Fitting a nanobody to a charged strand on a DUF951 protein

An exposed protein strand poses an awkward chemical problem. Its backbone offers hydrogen bonds only to a well-aligned partner, and when its side chains mix acids, bases and hydrocarbon, that partner must accommodate all three in little space. The target here, a DUF951 domain-containing protein from Eubacteriales, presented such a site to a nanobody.

Target sequence: MLEYKLDDIVKMKKSHPCGSDEFKIISVDGGIRLKCIKCERVLDFSKKDFEKYVRKIFKEGKFISIR

Starting nanobody, numbered sequentially rather than by an antibody scheme: QVQLQESGGGLVQAGGSLRLSCAASGRITSNTDMGWYRQAPGKEREFVATILWGGRTNYADSVKGRFTISRDNAKNTVYLQMNSLKPEDTAVYYCAAIRYRRTRTGGYSPHWSTYWGQGTQVTVSS

Folding the sequences together gives this model.
């Protein structure tokens, strides 16, 4: 349904407490592991939660809305 | 439950320095990042700085180079050294603890809890 892959940069609906909403996908095996671009805090999402909270994906030089 | 108590606020002239402290009580573990936020009159609370359990720091652009966050995990205390203060830094400063749950594989769940202190006033006069 949603097209995302390793190394994609995404914007999430909820900002990390460090103030950034941008994360890099660093694993898609089973669940989705994200690393905050700003503070590098790594968070483990279920696929369900990731797809619920992802807002945009960076594709071809720009962020594209997923919904 | 985590309880946070800030200290070190006060009145200072522009160009001066202050050091804020935040003593945490209750359960502080390797699952807890610490941070400082501030709220000026009529504005929303804004991010200032964070320090992860492992020591990695991050700062708002407006304070980079002037403020330094540090922590002493043995004392459950986090500090904010504020140098080259400007009138625009005038605000109530809040300490925050961001506690994560570990997953079964040892990672950090994105379902964090945030605990706030009562705040300490910093006033910078010109």
């Amino acid at each position: 349904m949603l097209e995302y892959k390793l190394d994609d940069i995404v914007k999430m609906k909820k900002s990390h407490p460090c103030g950034s909403d941008e994360f890099k996908i660093i694993s898609v095996d089973g669940g989705i592991r994200l690393k905050c671009i700003k503070c590098e805090r790594v968070l483990d999402f279920s696929k369900k939660d990731f797809e619920k909270y992802v807002r945009k994906i960076f594709k071809e030089g720009k962020f594209i809305s997923i919904r | 439950q985590v309880q946070l108590q800030e200290s070190g606020g006060g009145l200072v002239q522009a160009g001066g320095s202050l050091r804020l402290s935040c003593a945490a009580s209750g359960r502080i573990t390797s699952n807890t990042d610490m941070g400082w936020y501030r709220q000026a009159p009529g504005k929303e609370r804004e991010f200032v700085a964070t320090i992860l359990w492992g020591g990695r720091t991050n700062y708002a652009d407006s304070v980079k180079g002037r403020f330094t966050i540090s922590r002493d995990n043995a004392k459950n205390t986090v500090y904010l050294q504020m140098n080259s203060l400007k009138p625009e830094d005038t605000a109530v400063y809040y300490c925050a603890a961001i506690r994560y749950r570990r997953t079964r594989t040892g990672g950090y769940s994105p379902h964090w809890s945030t605990y706030w202190g009562q705040g300490t006033q910093v006033t910078v006069s010109s």

All structures and outcomes here were computed, and none was confirmed by experiment.

At the start, the binder's CDR3 loop lay along target residues R41 to F45. Binder D33, in CDR1, formed a salt bridge with target R41, while CDR2 met target K38 to E40 and the framework touched target P17 and C18. Each design was made from the best one so far, called the parent.

Design 1. L52R replaced a CDR2 leucine that only grazed target C39 and R41. Its predicted effect was to strengthen binding greatly, and the edit was carried forward. The arginine hydrogen-bonded to the backbone of target C39 and lay against R41, while binder Y59 and T105 gained backbone hydrogen bonds to target K38 and R33, respectively. These gains apparently outweighed the cost of bringing two positive charges together.

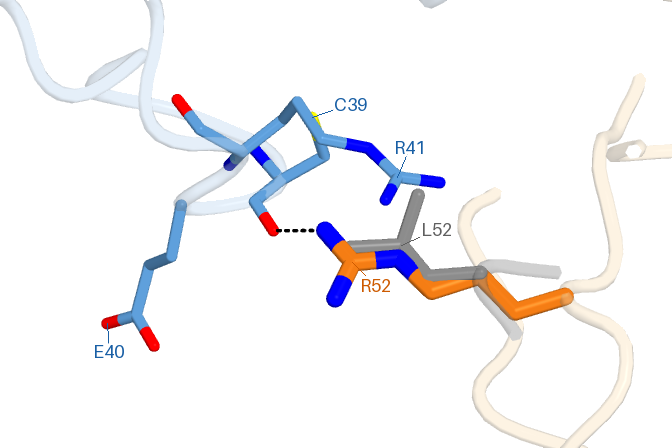
L52R beside target C39, E40 and R41, with the old side chain gray, the new one orange and target residues blue. The close-ups each come from a single predicted structure, whose polar contacts are dashed; a bond that most other predictions lack is treated as absent in the text.

Design 2. R56I and Y59E changed CDR2 together. R56 had formed a salt bridge with target E40 and a hydrogen bond to the C39 backbone, while Y59 bonded to target K38 through its backbone. Given both edits, the binder was expected to bind far worse. No reliable pose emerged. Removing a positive charge and adding a negative one near target E40 was plausibly unfavorable, but the two effects could not be separated.

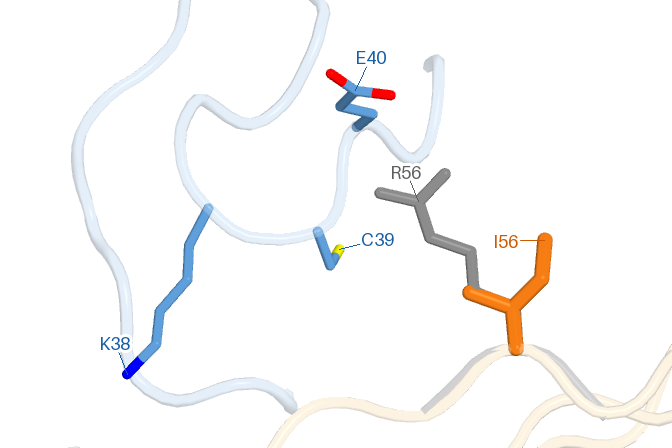
R56I laid onto the parent's pose, near target K38, C39 and E40.

Design 3. H111V replaced a CDR3 histidine that hydrogen-bonded to target D49. Swapped into the parent, it impaired predicted binding. Valine found no lasting contact with the target, perhaps because a short, nonpolar side chain could neither bond to the acid nor reach another surface.

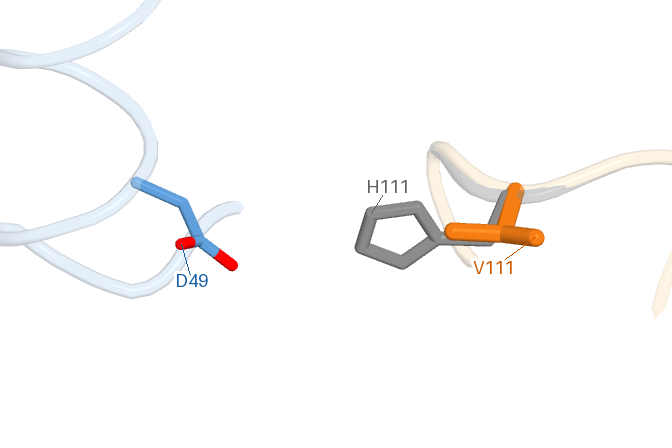
H111V beside target D49.

Design 4. Y59F in CDR2 came with G107D in CDR3, at positions whose backbones bonded to target K38 and D44, respectively. The pair was flagged as probably far looser than the parent in the prediction. The binder could not be placed with confidence. An aspartate near target D44 might have brought repulsion or crowding, though this design alone could not assign blame.

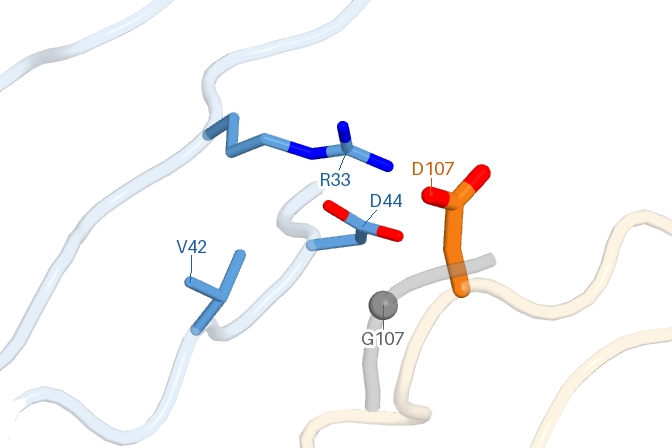
G107D laid onto the parent's pose, near target R33, V42 and D44.

Design 5. R56S changed only the CDR2 arginine that engaged target C39 and E40. Following this edit, the modelled complex was far less stable. There was no trustworthy pose to inspect, but serine lacks both the reach and the charge for a salt bridge. Losing R56 could therefore have been enough to account for design 2 as well.

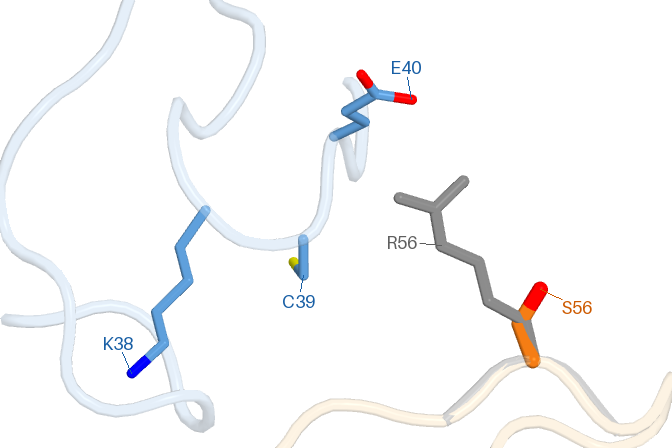
R56S laid onto the parent's pose, near target K38, C39 and E40.

Design 6. R52L and Y59F restored the original CDR2 leucine and removed a tyrosine hydroxyl. R52 had contacted target C39 and R41, and Y59 target K38. What the pair did to computed binding was weaken it sharply. Leucine still touched target R41, but the bonds to C39 and K38 vanished, as did those from binder T103 to target D44 and from the binder T105 backbone to target R33. This resembled design 1 in reverse, suggesting that R52 helped seat both loops.

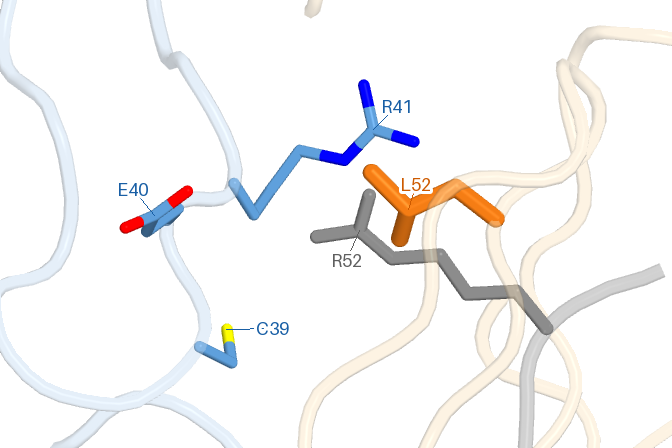
R52L beside target C39, E40 and R41.

Design 7. Y108G removed a CDR3 side chain that rested on target R41 and hydrogen-bonded to it, at a position whose backbone paired with target V42 and D44. With glycine there, the binder was predicted to bind much worse. The backbone pairing survived, but this position's R41 contacts disappeared, and binder R56 and Y59 lost hydrogen bonds too. Strand pairing alone seemed insufficient, and glycine may also have loosened the loop.

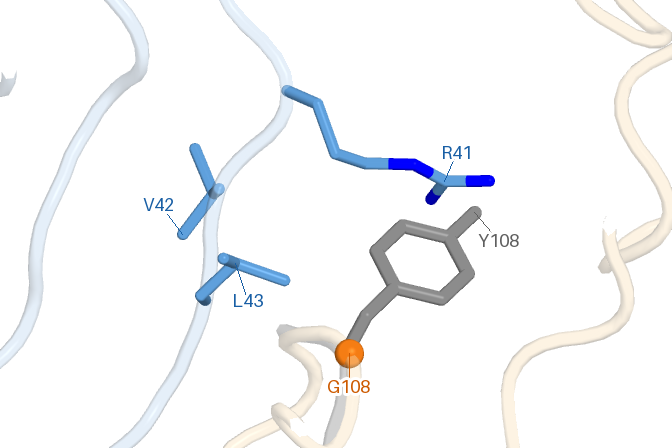
Y108G beside target R41, V42 and L43.

Design 8. Y100D put an acid in place of a CDR3 tyrosine that hydrogen-bonded to target H16 and leaned on R41. Introduced into the parent, it severely impaired modelled binding. Aspartate formed a salt bridge with target R41, but the H16 bond went, along with the hydrogen bond from binder Y108 to target R41. A charge pair was apparently poor compensation, perhaps because binder D33 already supplied one.

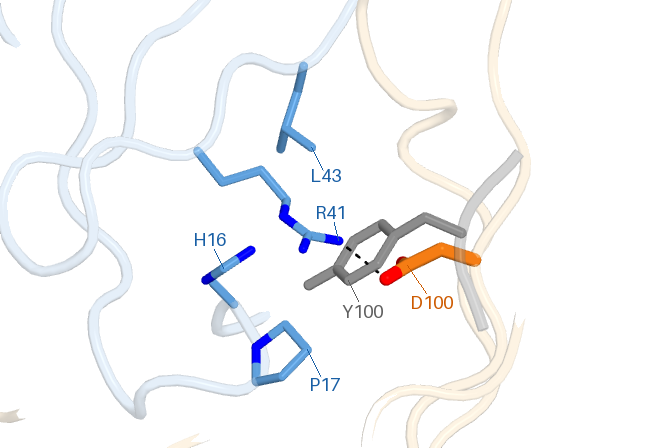
Y100D among target H16, P17, R41 and L43.

Design 9. H111D exchanged the CDR3 histidine bonded to target D49 for an aspartate. The prediction marked it as probably indistinguishable from the parent, which stayed in place. Aspartate held no consistent target contact, while binder W112 picked up one with target S15. Both valine and aspartate lost the D49 bond, so that loss alone could not explain design 3, and the contacts did not clearly account for the difference.

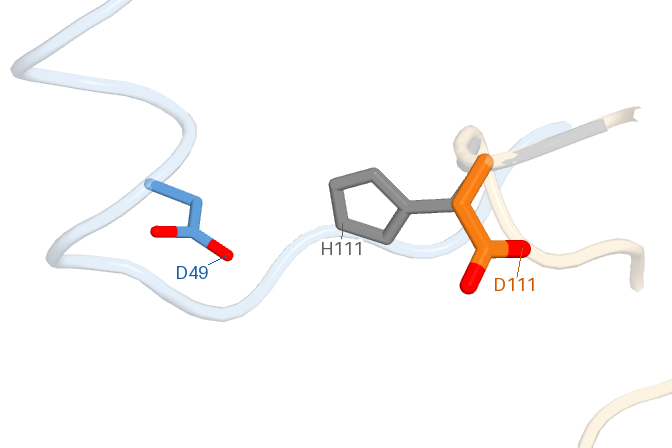
H111D beside target D49.

Design 10. P110E replaced a CDR3 proline that sat against target F45. After the edit, the complex was predicted to be less stable. Glutamate kept that contact but came close to target D49, and binder H111 lost its bond to the same residue. Repulsion between the acids was a likely cost, as was the loss of proline's rigidity.

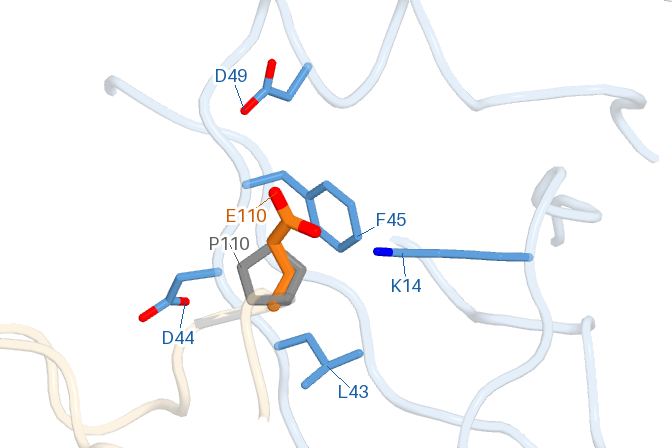
P110E among target K14, L43, D44, F45 and D49.

Design 11. G106K and Y108K placed two lysines in CDR3. G106 had only brushed target R33 and D44, whereas Y108 engaged target R41, V42 and D44. Their computed effect was to weaken binding greatly. No dependable pose was found. Extra positive charge near two target arginines may have hurt, as may the missing tyrosine ring, but neither edit was tested alone.

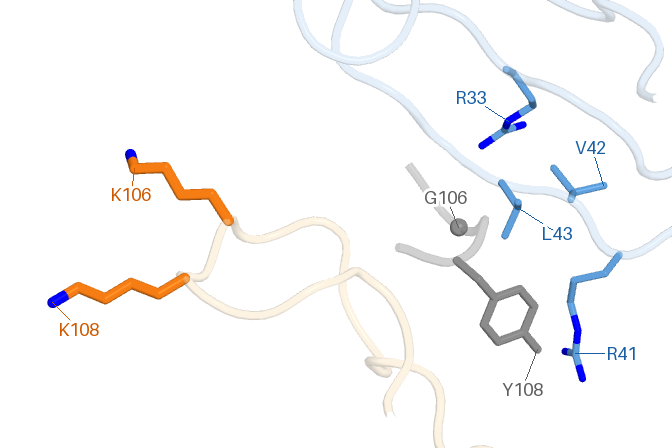
Y108K and G106K laid onto the parent's pose, near target R33, R41, V42 and L43.

Design 12. T105N and H111F changed two polar CDR3 residues. T105 had hydrogen-bonded to target R33 and D44, and H111 to target D49. Given these edits, the binder was expected to bind better, and both passed into the new parent. N105 kept only the backbone bond to target R33. F111 settled against target D49 and Y53, and binder P110 gained contact with target L43. The added packing was a plausible source of the gain, although neither edit was isolated.

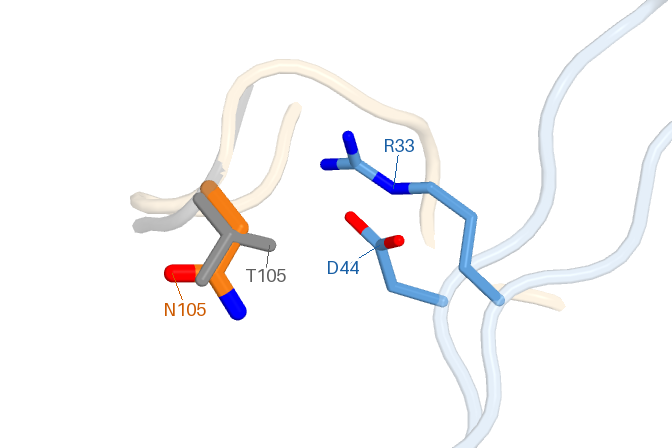
T105N beside target R33 and D44.

Design 13. P110N replaced the CDR3 proline, which now rested on target L43, D44 and F45. Placed in the new parent, it badly impaired predicted binding. Asparagine touched only target F45, and binder Y59 and G107 lost their backbone bonds to target K38 and D44. The proline ring probably supplied both a nonpolar surface and a loop shape that a flexible, polar residue could not maintain.

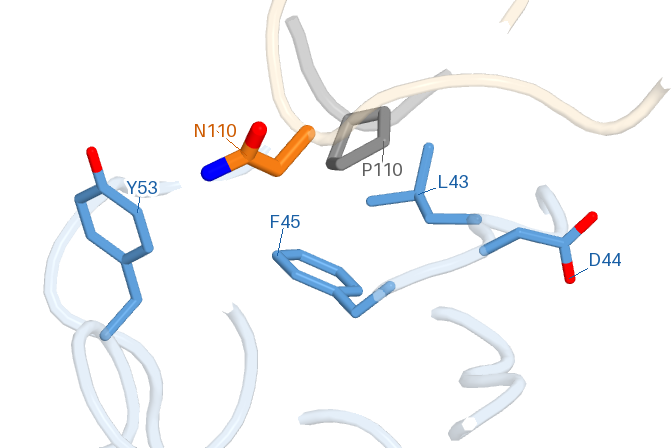
P110N among target L43, D44, F45 and Y53.

Design 14. Y108V substituted a small branched side chain for the CDR3 tyrosine lying on target R41. It registered as probably looser than the parent in the model. Valine preserved the backbone pairing with target V42 and D44 and still touched R41, but could not hydrogen-bond to it. The penalty was milder than glycine's in the earlier parent, consistent with both packing and the hydroxyl contributing.

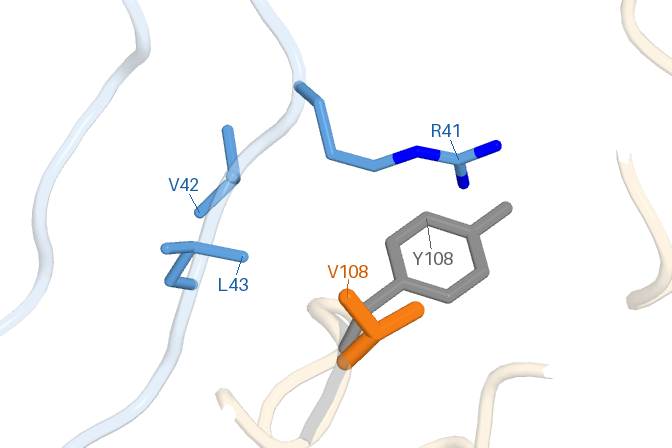
Y108V beside target R41, V42 and L43.

Design 15. N105Y enlarged a CDR3 residue whose only contact was a backbone bond to target R33. Following the edit, the computed complex was about equally stable, and the parent kept its asparagine. Tyrosine made the same bond and added nothing. A contact made through the backbone presumably left some freedom in the choice of side chain.

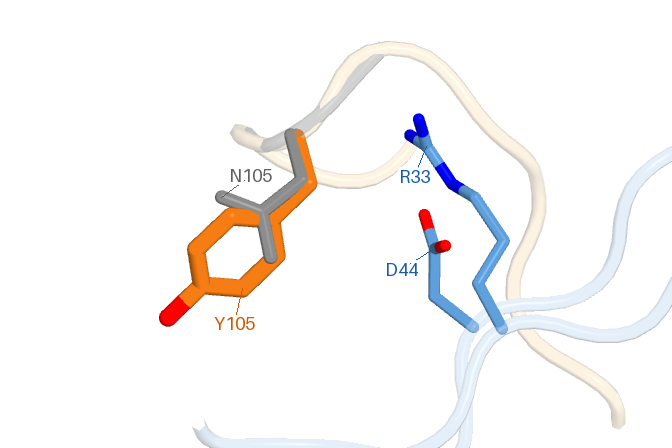
N105Y beside target R33 and D44.

Design 16. Y59F, this time alone, removed the hydroxyl from the CDR2 residue whose backbone bonded to target K38. Its effect was to leave predicted binding about as it was, and it was not adopted. The K38 bond persisted, although binder R56 lost its packing against target C39. The hydroxyl looked dispensable, which pointed to G107D and R52L as the main liabilities in designs 4 and 6, albeit in a different parent.

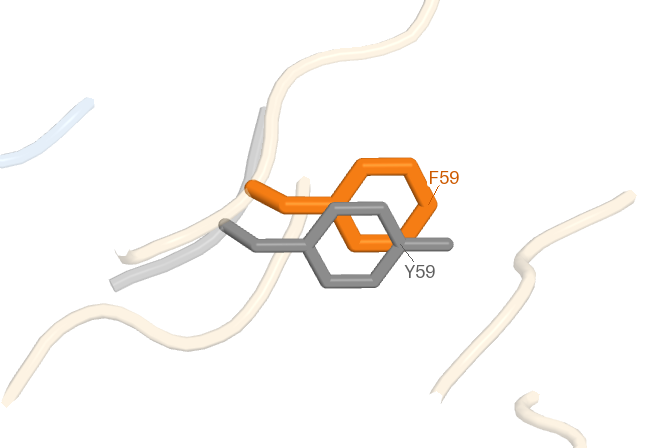
Y59F, with no target residue close enough to be drawn.

Design 17. P110W put the largest side chain where the CDR3 proline met target L43, D44 and F45. With tryptophan, the binder was expected to bind worse. The new ring touched target M12, K14, F23, L43 and F45, and the residue's backbone bonded to D44, but binder G107 lost its own bond there. Broader contact apparently could not repay the loss of proline's geometry.

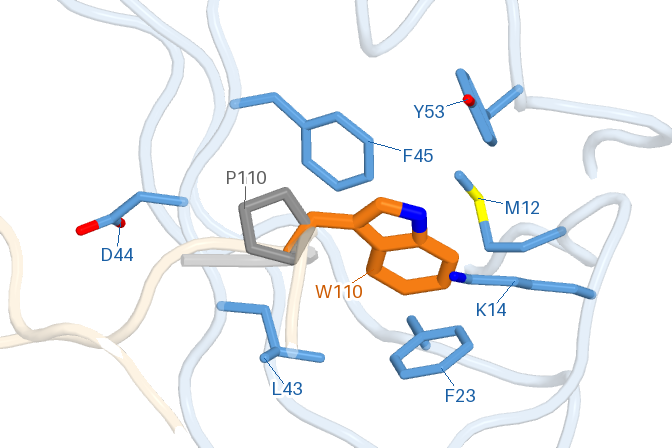
P110W among target M12, K14, F23, L43, D44, F45 and Y53.

Design 18. T50N altered a CDR2 threonine in glancing contact with target P17 and C18. Swapped into the parent, it did not appreciably alter modelled binding and was left behind. Asparagine merely skimmed target C18, and binder R56 no longer packed against target C39. Neither small polar residue seemed to contribute much at this position.

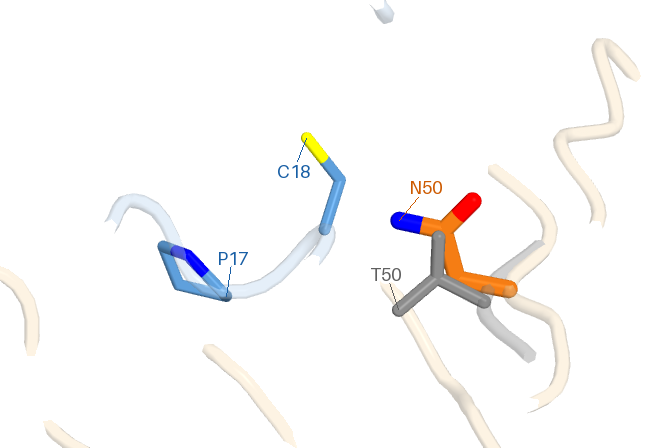
T50N beside target P17 and C18.

Design 19. G107W added a bulky ring to the CDR3 glycine whose backbone bonded to target D44. The prediction flagged it as probably much looser than the parent. Tryptophan spread across target G30, G31, D44, F45 and S46, but the pose shifted, and binder R52 and R56 both lost their bonds to the target C39 backbone. Making room for the ring seemed to pull CDR2 out of position.

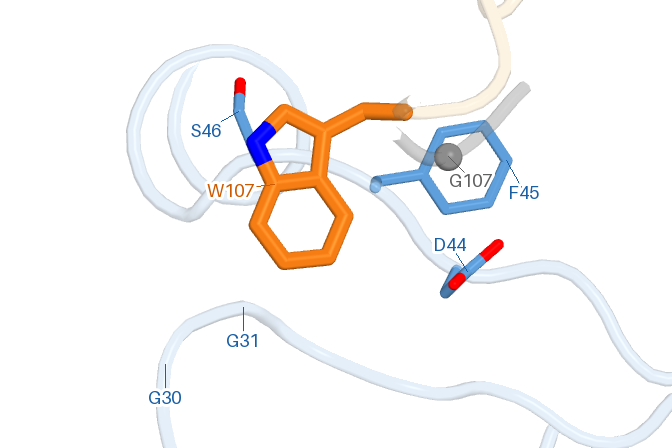
G107W with the parent laid onto the new pose, near target G30, G31, D44, F45 and S46.

The best design overall was design 12, carrying L52R, T105N and H111F. It was predicted to bind far better than the starting nanobody, with moderate confidence in the modelled interface.

Final sequence: QVQLQESGGGLVQAGGSLRLSCAASGRITSNTDMGWYRQAPGKEREFVATIRWGGRTNYADSVKGRFTISRDNAKNTVYLQMNSLKPEDTAVYYCAAIRYRRTRNGGYSPFWSTYWGQGTQVTVSS

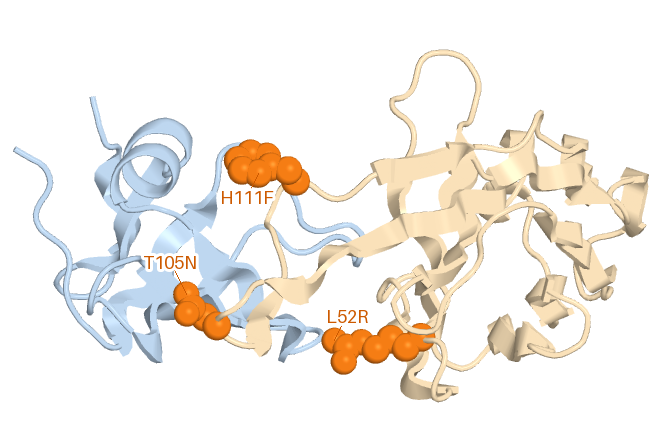
The whole final complex, with the target pale blue, the binder pale orange and the side chains changed by L52R, T105N and H111F as orange spheres.

The predictions favored a binder that held this site with two loops at once. In CDR2, that meant long, positively charged hydrogen-bond donors: R52 and R56 both reached the target C39 backbone, and R56 also paired with target E40. In CDR3, it meant tyrosines at 100 and 108 against target R41, with the backbone of 108 paired to target V42 and D44. Glycine at 107 and proline at 110 appeared to keep that loop seated. Phenylalanine at 111, reaching target Y53, was favored in combination with T105N, while binder positions 50, 59 and 105 tolerated the single edits tried.

The predictions disfavored shortening the two arginines, stripping the rings from binder Y100 or Y108, adding bulk at G107 or replacing P110. Neither a new salt bridge nor a larger contact patch was enough when it displaced existing hydrogen bonds, so the edits most worth trying against this target are those that add contact while leaving both loops in place.